The target is a DUF433 domain-containing protein from the cyanobacterial order Nostocales. Its sequence, which may represent a single domain of the protein, is: MEPQLIQSSPEILSGTPVFYGTRVPVQTLIDYLKAGESASHTLRERLDDFLEDFPTVSRVQATAFLESLCCKNKYRS

The site combines helices bearing acidic and aromatic side chains with neighbouring loops. The binder is a nanobody of 115 residues, which starts as: QVQLQESGGGLVQAGGSLRLSCAVSGIILSRGPNYWYRQAPGKQRELVAIIIRKGRTRYADSAKGRFTISRDNTKNTVYLQMDNLKPEDTAVYYCNAFSGDDMYWGQGTQVTVSS

This is the structural model for those sequences.
Amino acid sequence: MEPQLIQSSPEILSGTPVFYGTRVPVQTLIDYLKAGESASHTLRERLDDFLEDFPTVSRVQATAFLESLCCKNKYRS
Amino acid sequence: QVQLQESGGGLVQAGGSLRLSCAVSGIILSRGPNYWYRQAPGKQRELVAIIIRKGRTRYADSAKGRFTISRDNTKNTVYLQMDNLKPEDTAVYYCNAFSGDDMYWGQGTQVTVSS
Repeated sequence: MEPQLIQSSPEILSGTPVFYGTRVPVQTLIDYLKAGESASHTLRERLDDFLEDFPTVSRVQATAFLESLCCKNKYRS
Repeated sequence: QVQLQESGGGLVQAGGSLRLSCAVSGIILSRGPNYWYRQAPGKQRELVAIIIRKGRTRYADSAKGRFTISRDNTKNTVYLQMDNLKPEDTAVYYCNAFSGDDMYWGQGTQVTVSS
């Protein structure tokens, strides 16, 4: 089993998936990546904004989560 | 005790405008990012707009060019100005804020856009 990236517990936001060791929902990162100002606003810039706003989440943790989504979800549908 | 209170919703004709307010007590709103989300009946809650801690604004594709998020730090209040409203914008709108890692939601305000 790989490093724990995500934690779900009834005591944490009623079971909402959060980054392990934090109370920051993984959906919050997804929201930051989907919302943008212009075509020149890169995904890296959006990720940097998220990490600055939520310093308890590490870049390694966030990028590993995003990689898991790319490989696991409907990416080939 | 943290409270987020949305207001400004209501019934409006398509093409019209509404301004939503979210008054916050118990935390300093500008020390974290602030959000508007919406949820239509039978649909998942979706992001509408973000104002990040630094003050930069970001919008979902459905909101770009029509909605504007802003913040008044002296009133500890975040706003959503909604212009050129469409029936598809009908939903309960929620404000959301963080204090550190702790997330807080308002109760929601109903926006209904008639065609």

Residues are numbered sequentially along each chain, without an antibody numbering scheme. On the target, the helices contribute D31, Y32, A35, G36, S38 and the acidic group D49, E52 and D53, while the loops supply R23, V24, P25, H41, F54 and T56. All structures and binding changes described here come from a computational model, with none measured. Each variant is made from, and compared with, the best design so far, termed the parent.

The first variant is P33V/R56Y. In the starting binder, P33 of CDR1 rests against target Y32, D53 and F54, and R56 of CDR2 forms a salt bridge with target D49. Predicted affinity roughly matches that of the parent, which is retained. In a shifted pose, V33 touches only target Y32, while Y56 lies against target A35, G36, A39 and H41 and hydrogen-bonds to the histidine. These new contacts may offset those given up.

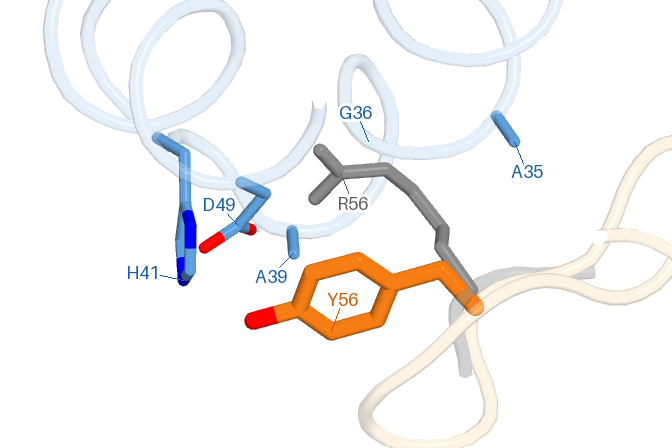
R56Y near target A35, G36, A39, H41 and D49, with the old binder laid onto the new pose; the old side chain is gray, the new one orange and target residues blue. Each close-up shows one of several predicted models, with close polar atoms joined by dashes; a bond that most other predictions lack is treated as absent in the text.

I50L/R58L alters CDR2, where I50 touches target Y32, and R58 contacts target A35 and pairs with target D49. The combination is predicted to favor binding and becomes the parent. L50 now meets target D31, L58 lies along target D31, K34 and A35, and binder R53 gains a salt bridge to target E52. Leucine plausibly fits the nonpolar portions of this helix, although neither edit can be credited separately.

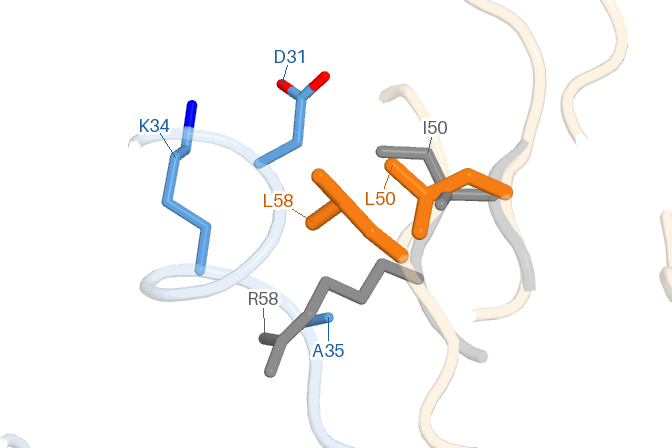
R58L and I50L beside target D31, K34 and A35, with the old binder superposed on the new pose.

P33L/K54Y replaces a proline touching target Y32 and F54 and a lysine bridging to target D49 and E52. The edits are expected to weaken the complex and are dropped. L33 keeps the proline's partners, but Y54 only grazes target H41 and D49, and binder R56 loses its hydrogen bonds to the target backbone. Removing a positive charge beside acidic residues is a likely cost, though the leucine may contribute.

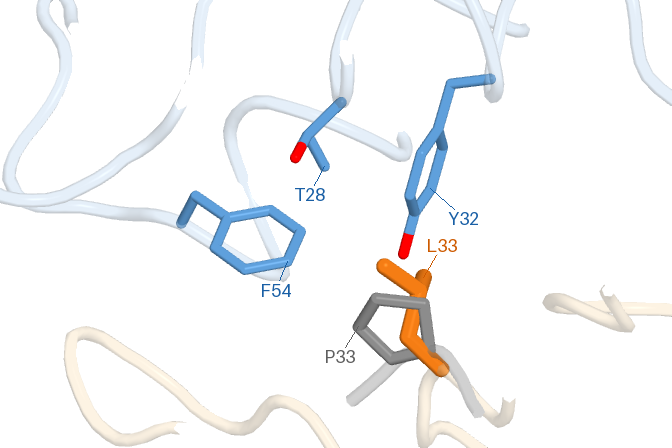
P33L with target T28, Y32 and F54.

In I52A/F98H, the binder exchanges I52, which leans on target Y32, and F98 of CDR3, which sits against target P25 and F54. Computed affinity falls far below that of the parent. No reliable pose emerges, so contacts cannot explain the result. Both edits reduce hydrophobic character at the interface, and either might be responsible.

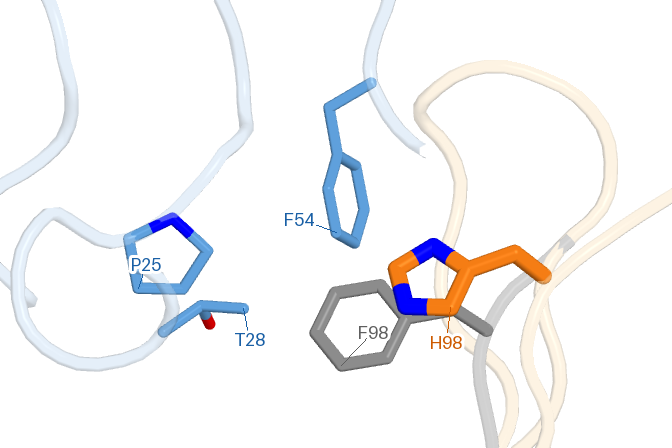
F98H with target P25, T28 and F54.

L58V shortens the binder leucine that spans target D31, K34 and A35. In the model, this edit disfavors binding, and leucine stays. V58 reaches only target K34, and binder R56 no longer hydrogen-bonds to the backbone of target Y32 and A35. A short, β-branched side chain may fit the helix less well and unsettle the neighbouring part of CDR2.

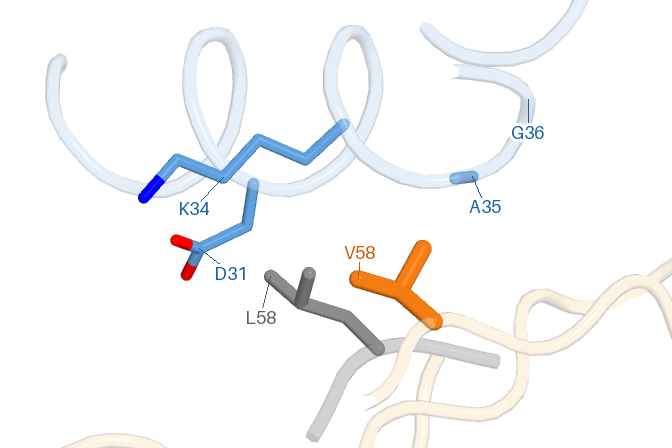
L58V beside target D31, K34, A35 and G36.

L58F/D101E changes the same leucine together with D101 of CDR3, which contacts target R23 and V24 and hydrogen-bonds to target T56. The pair is expected to leave the strength of the complex about unchanged and is not adopted. F58 touches only target K34, whereas E101 keeps the aspartate's contacts, reaches target T22 and bonds to the backbone of target R23. The longer acid may compensate for reduced packing at position 58.

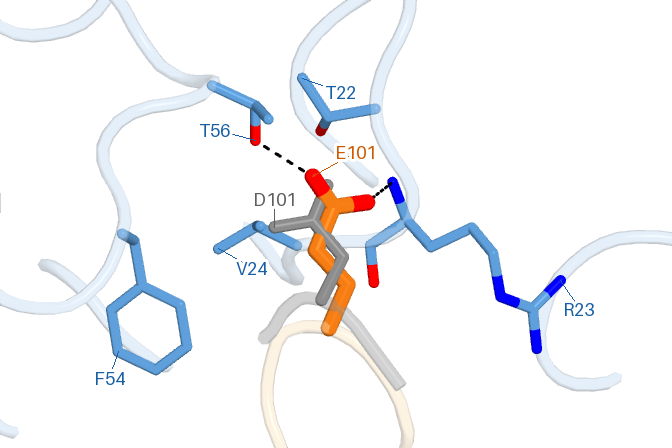
D101E among target T22, R23, V24, F54 and T56.

I52K places a positive charge in CDR2 where isoleucine touches target Y32. Predicted affinity increases, and this variant becomes the parent. The pose shifts, with K52 forming salt bridges to target D49, E52 and D53 and a hydrogen bond to the backbone of that D49. Binder Y35 meanwhile trades its bond to target D31 for one to target Y32. Charge complementarity with the acidic helix is the likely benefit, perhaps assisted by the repositioning.

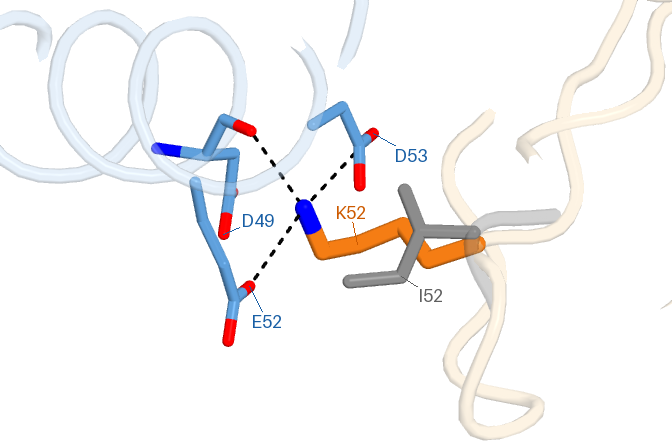
I52K with target D49, E52 and D53, the old binder overlaid on the new pose.

L50T/R56I replaces L50, now resting on target Y32, and R56, which pairs with target E37 and D49 and hydrogen-bonds to target H41. These edits are predicted to disfavor binding strongly and are discarded. The model cannot place the binder with confidence. Losing hydrophobic surface and a complementary charge together could account for this, but there are no contacts to confirm it.

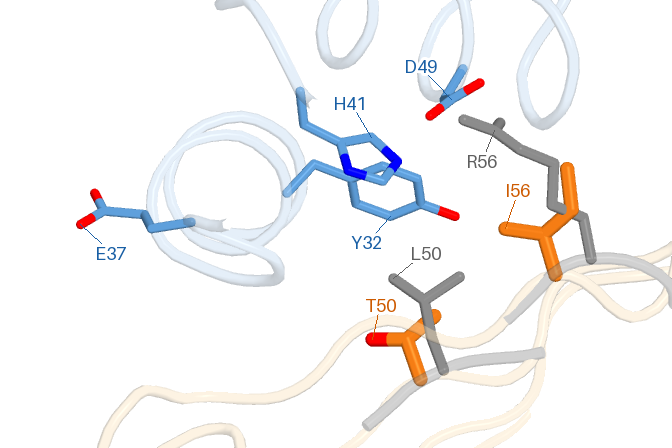
R56I and L50T with target Y32, E37, H41 and D49.

R56G, made alone, removes the side chain that engages target E37, H41 and D49. It is expected to weaken the complex, so the parent stands. G56 has no persistent target contact, and binder K52 loses its salt bridges to target E52 and D53, although binder R53 gains hydrogen bonds to both. In this background, the arginine appears to help hold CDR2 against the acidic surface.

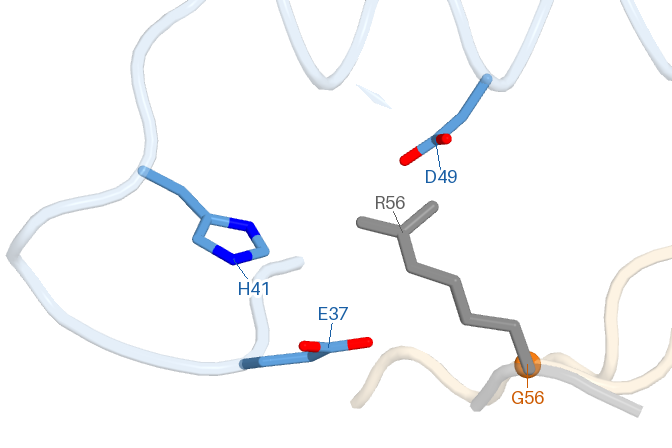
R56G near target E37, H41 and D49.

Y59W enlarges a CDR2 residue whose backbone hydrogen-bonds to that of target G36. Modelled affinity decreases sharply relative to the parent. W59 preserves the bond and adds packing against target G36, E37 and S38, but binder Y35 loses its hold on target Y32, and binder Y37 its packing against target D31. Accommodating the indole may draw these tyrosines away from the helix, so that added local contact comes at a greater cost elsewhere.

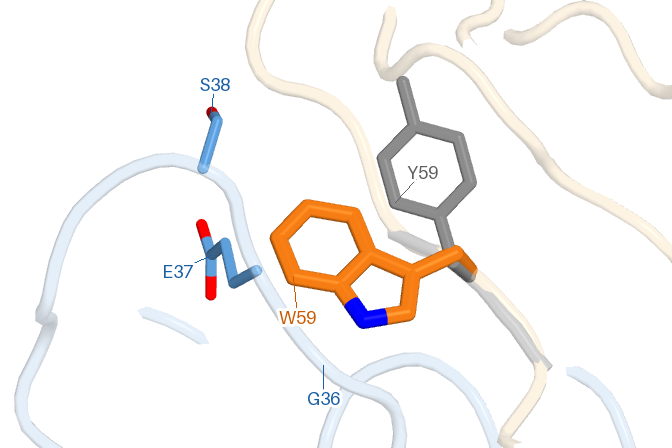
Y59W beside target G36, E37 and S38, with the old binder superposed on the new pose.

Y35E/L58K introduces charges at binder Y35, which packs against and hydrogen-bonds to target Y32, and at L58, now adjoining target G36, E37, H41 and D49. The combination strongly disfavors binding in the prediction and is rejected. E35 scarcely reaches target T28 and Y32. K58 bonds to target A35 and H41 and pairs with target D49, but also approaches the positive target R46. Loss of the aromatic contact, charge repulsion, or both may outweigh the new bonds.

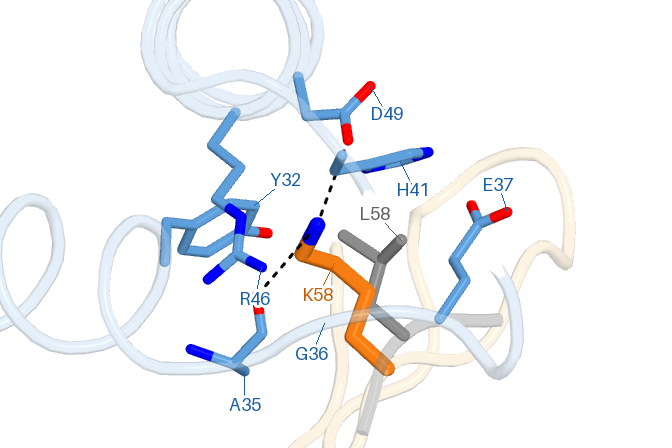
L58K among target Y32, A35, G36, E37, H41, R46 and D49.

R56G/F98A removes the arginine that engages target E37, H41 and D49, along with the ring lying against target P25 and F54. The pair is expected to strengthen the complex and becomes the parent. G56 makes no lasting contact, A98 touches only target F54, and binder R53 and K54 gain polar contacts with the acidic helix as binder K52 gives some up. Because R56G alone is unfavorable on the same parent, the gain points to F98A, at least alongside glycine. A smaller residue may let the surfaces settle together, though the contacts do not establish this.

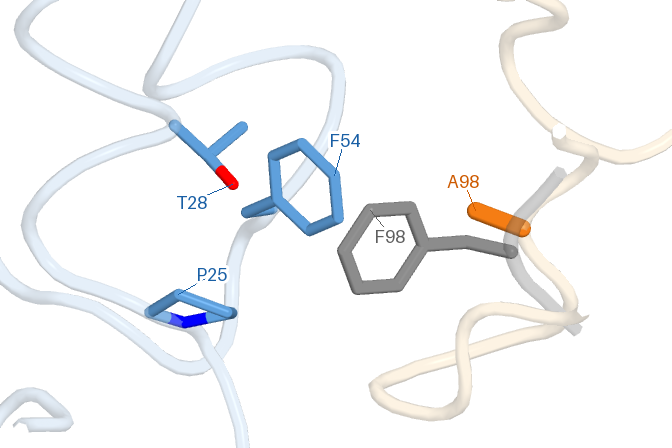
F98A with target P25, T28 and F54.

P33F/Y35F alters CDR1, where P33 meets target D53 and F54 and Y35 hydrogen-bonds to target Y32. Predicted affinity drops far below the parent's. Both phenylalanines keep the earlier packing partners, but F35 lacks the hydroxyl for the hydrogen bond, and binder D61 loses its bonds to target S38. The missing hydroxyl and the extra bulk at position 33 are both plausible causes, which this variant cannot separate.

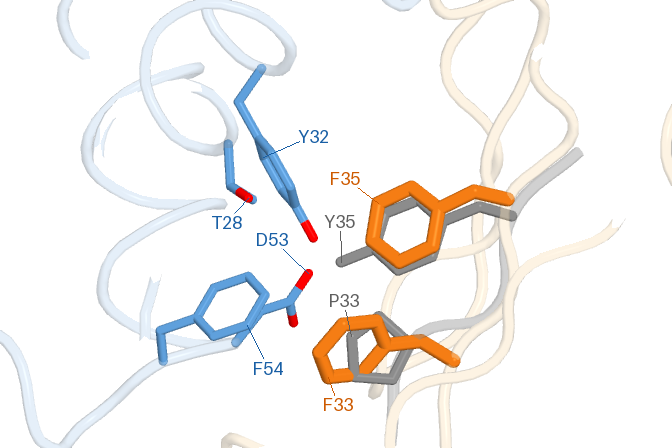
P33F and Y35F with target T28, Y32, D53 and F54.

I28T puts a polar side chain at a CDR1 position with no stable target contact. Its computed influence on binding is about neutral, and the parent is kept. T28 likewise stays clear of the target, which probably explains the tolerance, even though the salt bridge from binder K54 to target E52 lapses.

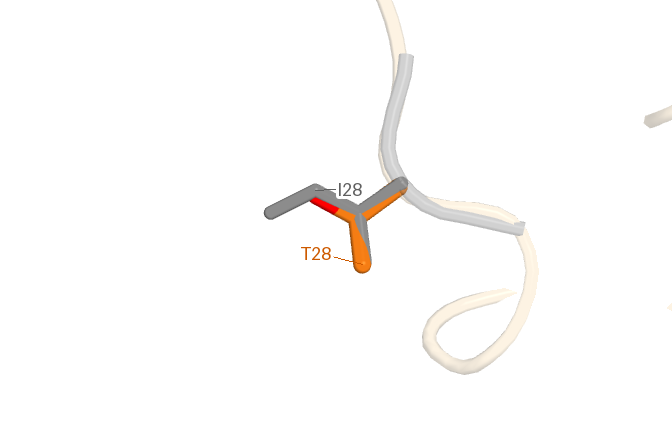
I28T, with no target residue near enough to be drawn.

D101S/D102E changes adjacent acids in CDR3. Binder D101 lies against target R23, V24 and T56, hydrogen-bonding to the arginine's backbone and to the threonine, while binder D102 forms a salt bridge with target R23. The edits are expected to weaken the complex greatly and are not kept. E102 maintains the salt bridge, but S101 retains only a contact with target R23. This suggests that the lost carboxylate at 101 matters, although a penalty from E102 is not excluded.

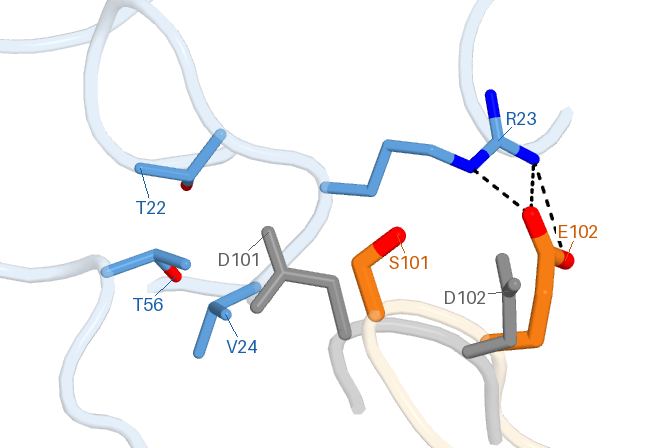
D101S and D102E beside target T22, R23, V24 and T56.

K52L substitutes a hydrophobic residue for the binder lysine that lies against target D49 and pairs with its charge. Predicted affinity decreases, and lysine is retained. L52 contacts target Y32 and D49, and binder K54 takes up a salt bridge to the latter. Since lysine is preferred over both isoleucine and leucine here, charge seems more valuable than nonpolar packing.

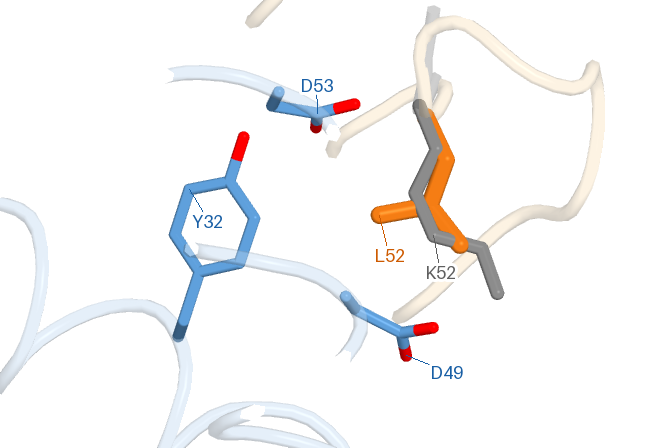
K52L with target Y32, D49 and D53.

L29I/R31S changes two CDR1 residues, neither of which consistently touches the target. The modelled effect on binding is essentially neutral, and the parent remains. I29 and S31 also stay off the interface, while binder M103 gains a contact with target F54. These positions probably contribute little to recognition.

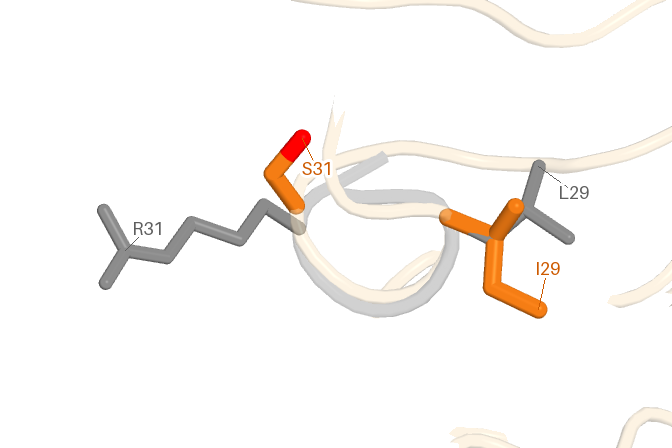
L29I and R31S, with no target residue close enough to show.

The best design overall is the R56G/F98A variant, which carries I50L/I52K/R56G/R58L/F98A relative to the start. It is predicted to bind far better than the starting nanobody, with moderate confidence in the modelled interface. Its sequence is: QVQLQESGGGLVQAGGSLRLSCAVSGIILSRGPNYWYRQAPGKQRELVALIKRKGGTLYADSAKGRFTISRDNTKNTVYLQMDNLKPEDTAVYYCNAASGDDMYWGQGTQVTVSS

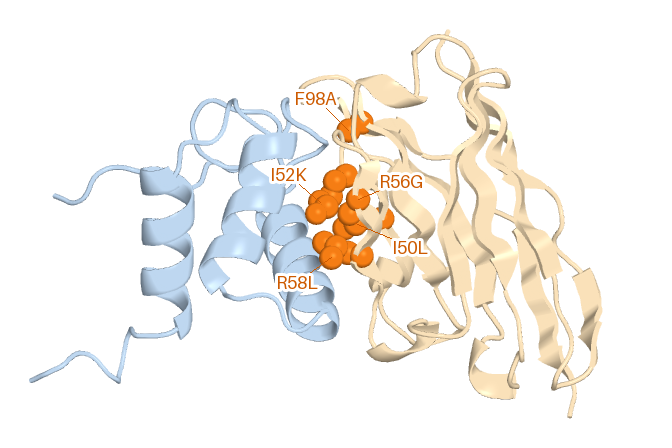
The whole final complex, with the target pale blue, the binder pale orange and side chains that differ from the start as orange spheres.

The predictions favor a binder that meets the acidic helix with positive charge and the R23 loop with negative charge. Lysine at binder position 52, facing target D49, has the most direct support, and binder R53 and K54 engage the adjacent acids. At the loop, acidic residues at binder 101 and 102 hold target R23 and T56, with glutamate apparently tolerated at 101. Between these regions, binder P33, Y35, Y37 and L50 cover target D31, Y32 and F54, and leucine at 58 suits the helix end at target A35 and G36. A small residue at binder 98 is favored in combination with glycine at 56. Binder D61 and K64 add hydrogen bonds to target S38, although their importance is untested.

The predictions argue against tryptophan at binder 59, valine at 58, leucine at 52 and removal of R56 on its own. Variants that replace binder Y35 or strip the charge from K54 or D101 also fare poorly, though always alongside a second edit. The edits at binder 28, 29 and 31 make little difference, and predicted binding appears to depend more on matched charges and an undisturbed fit around target Y32 than on added bulk.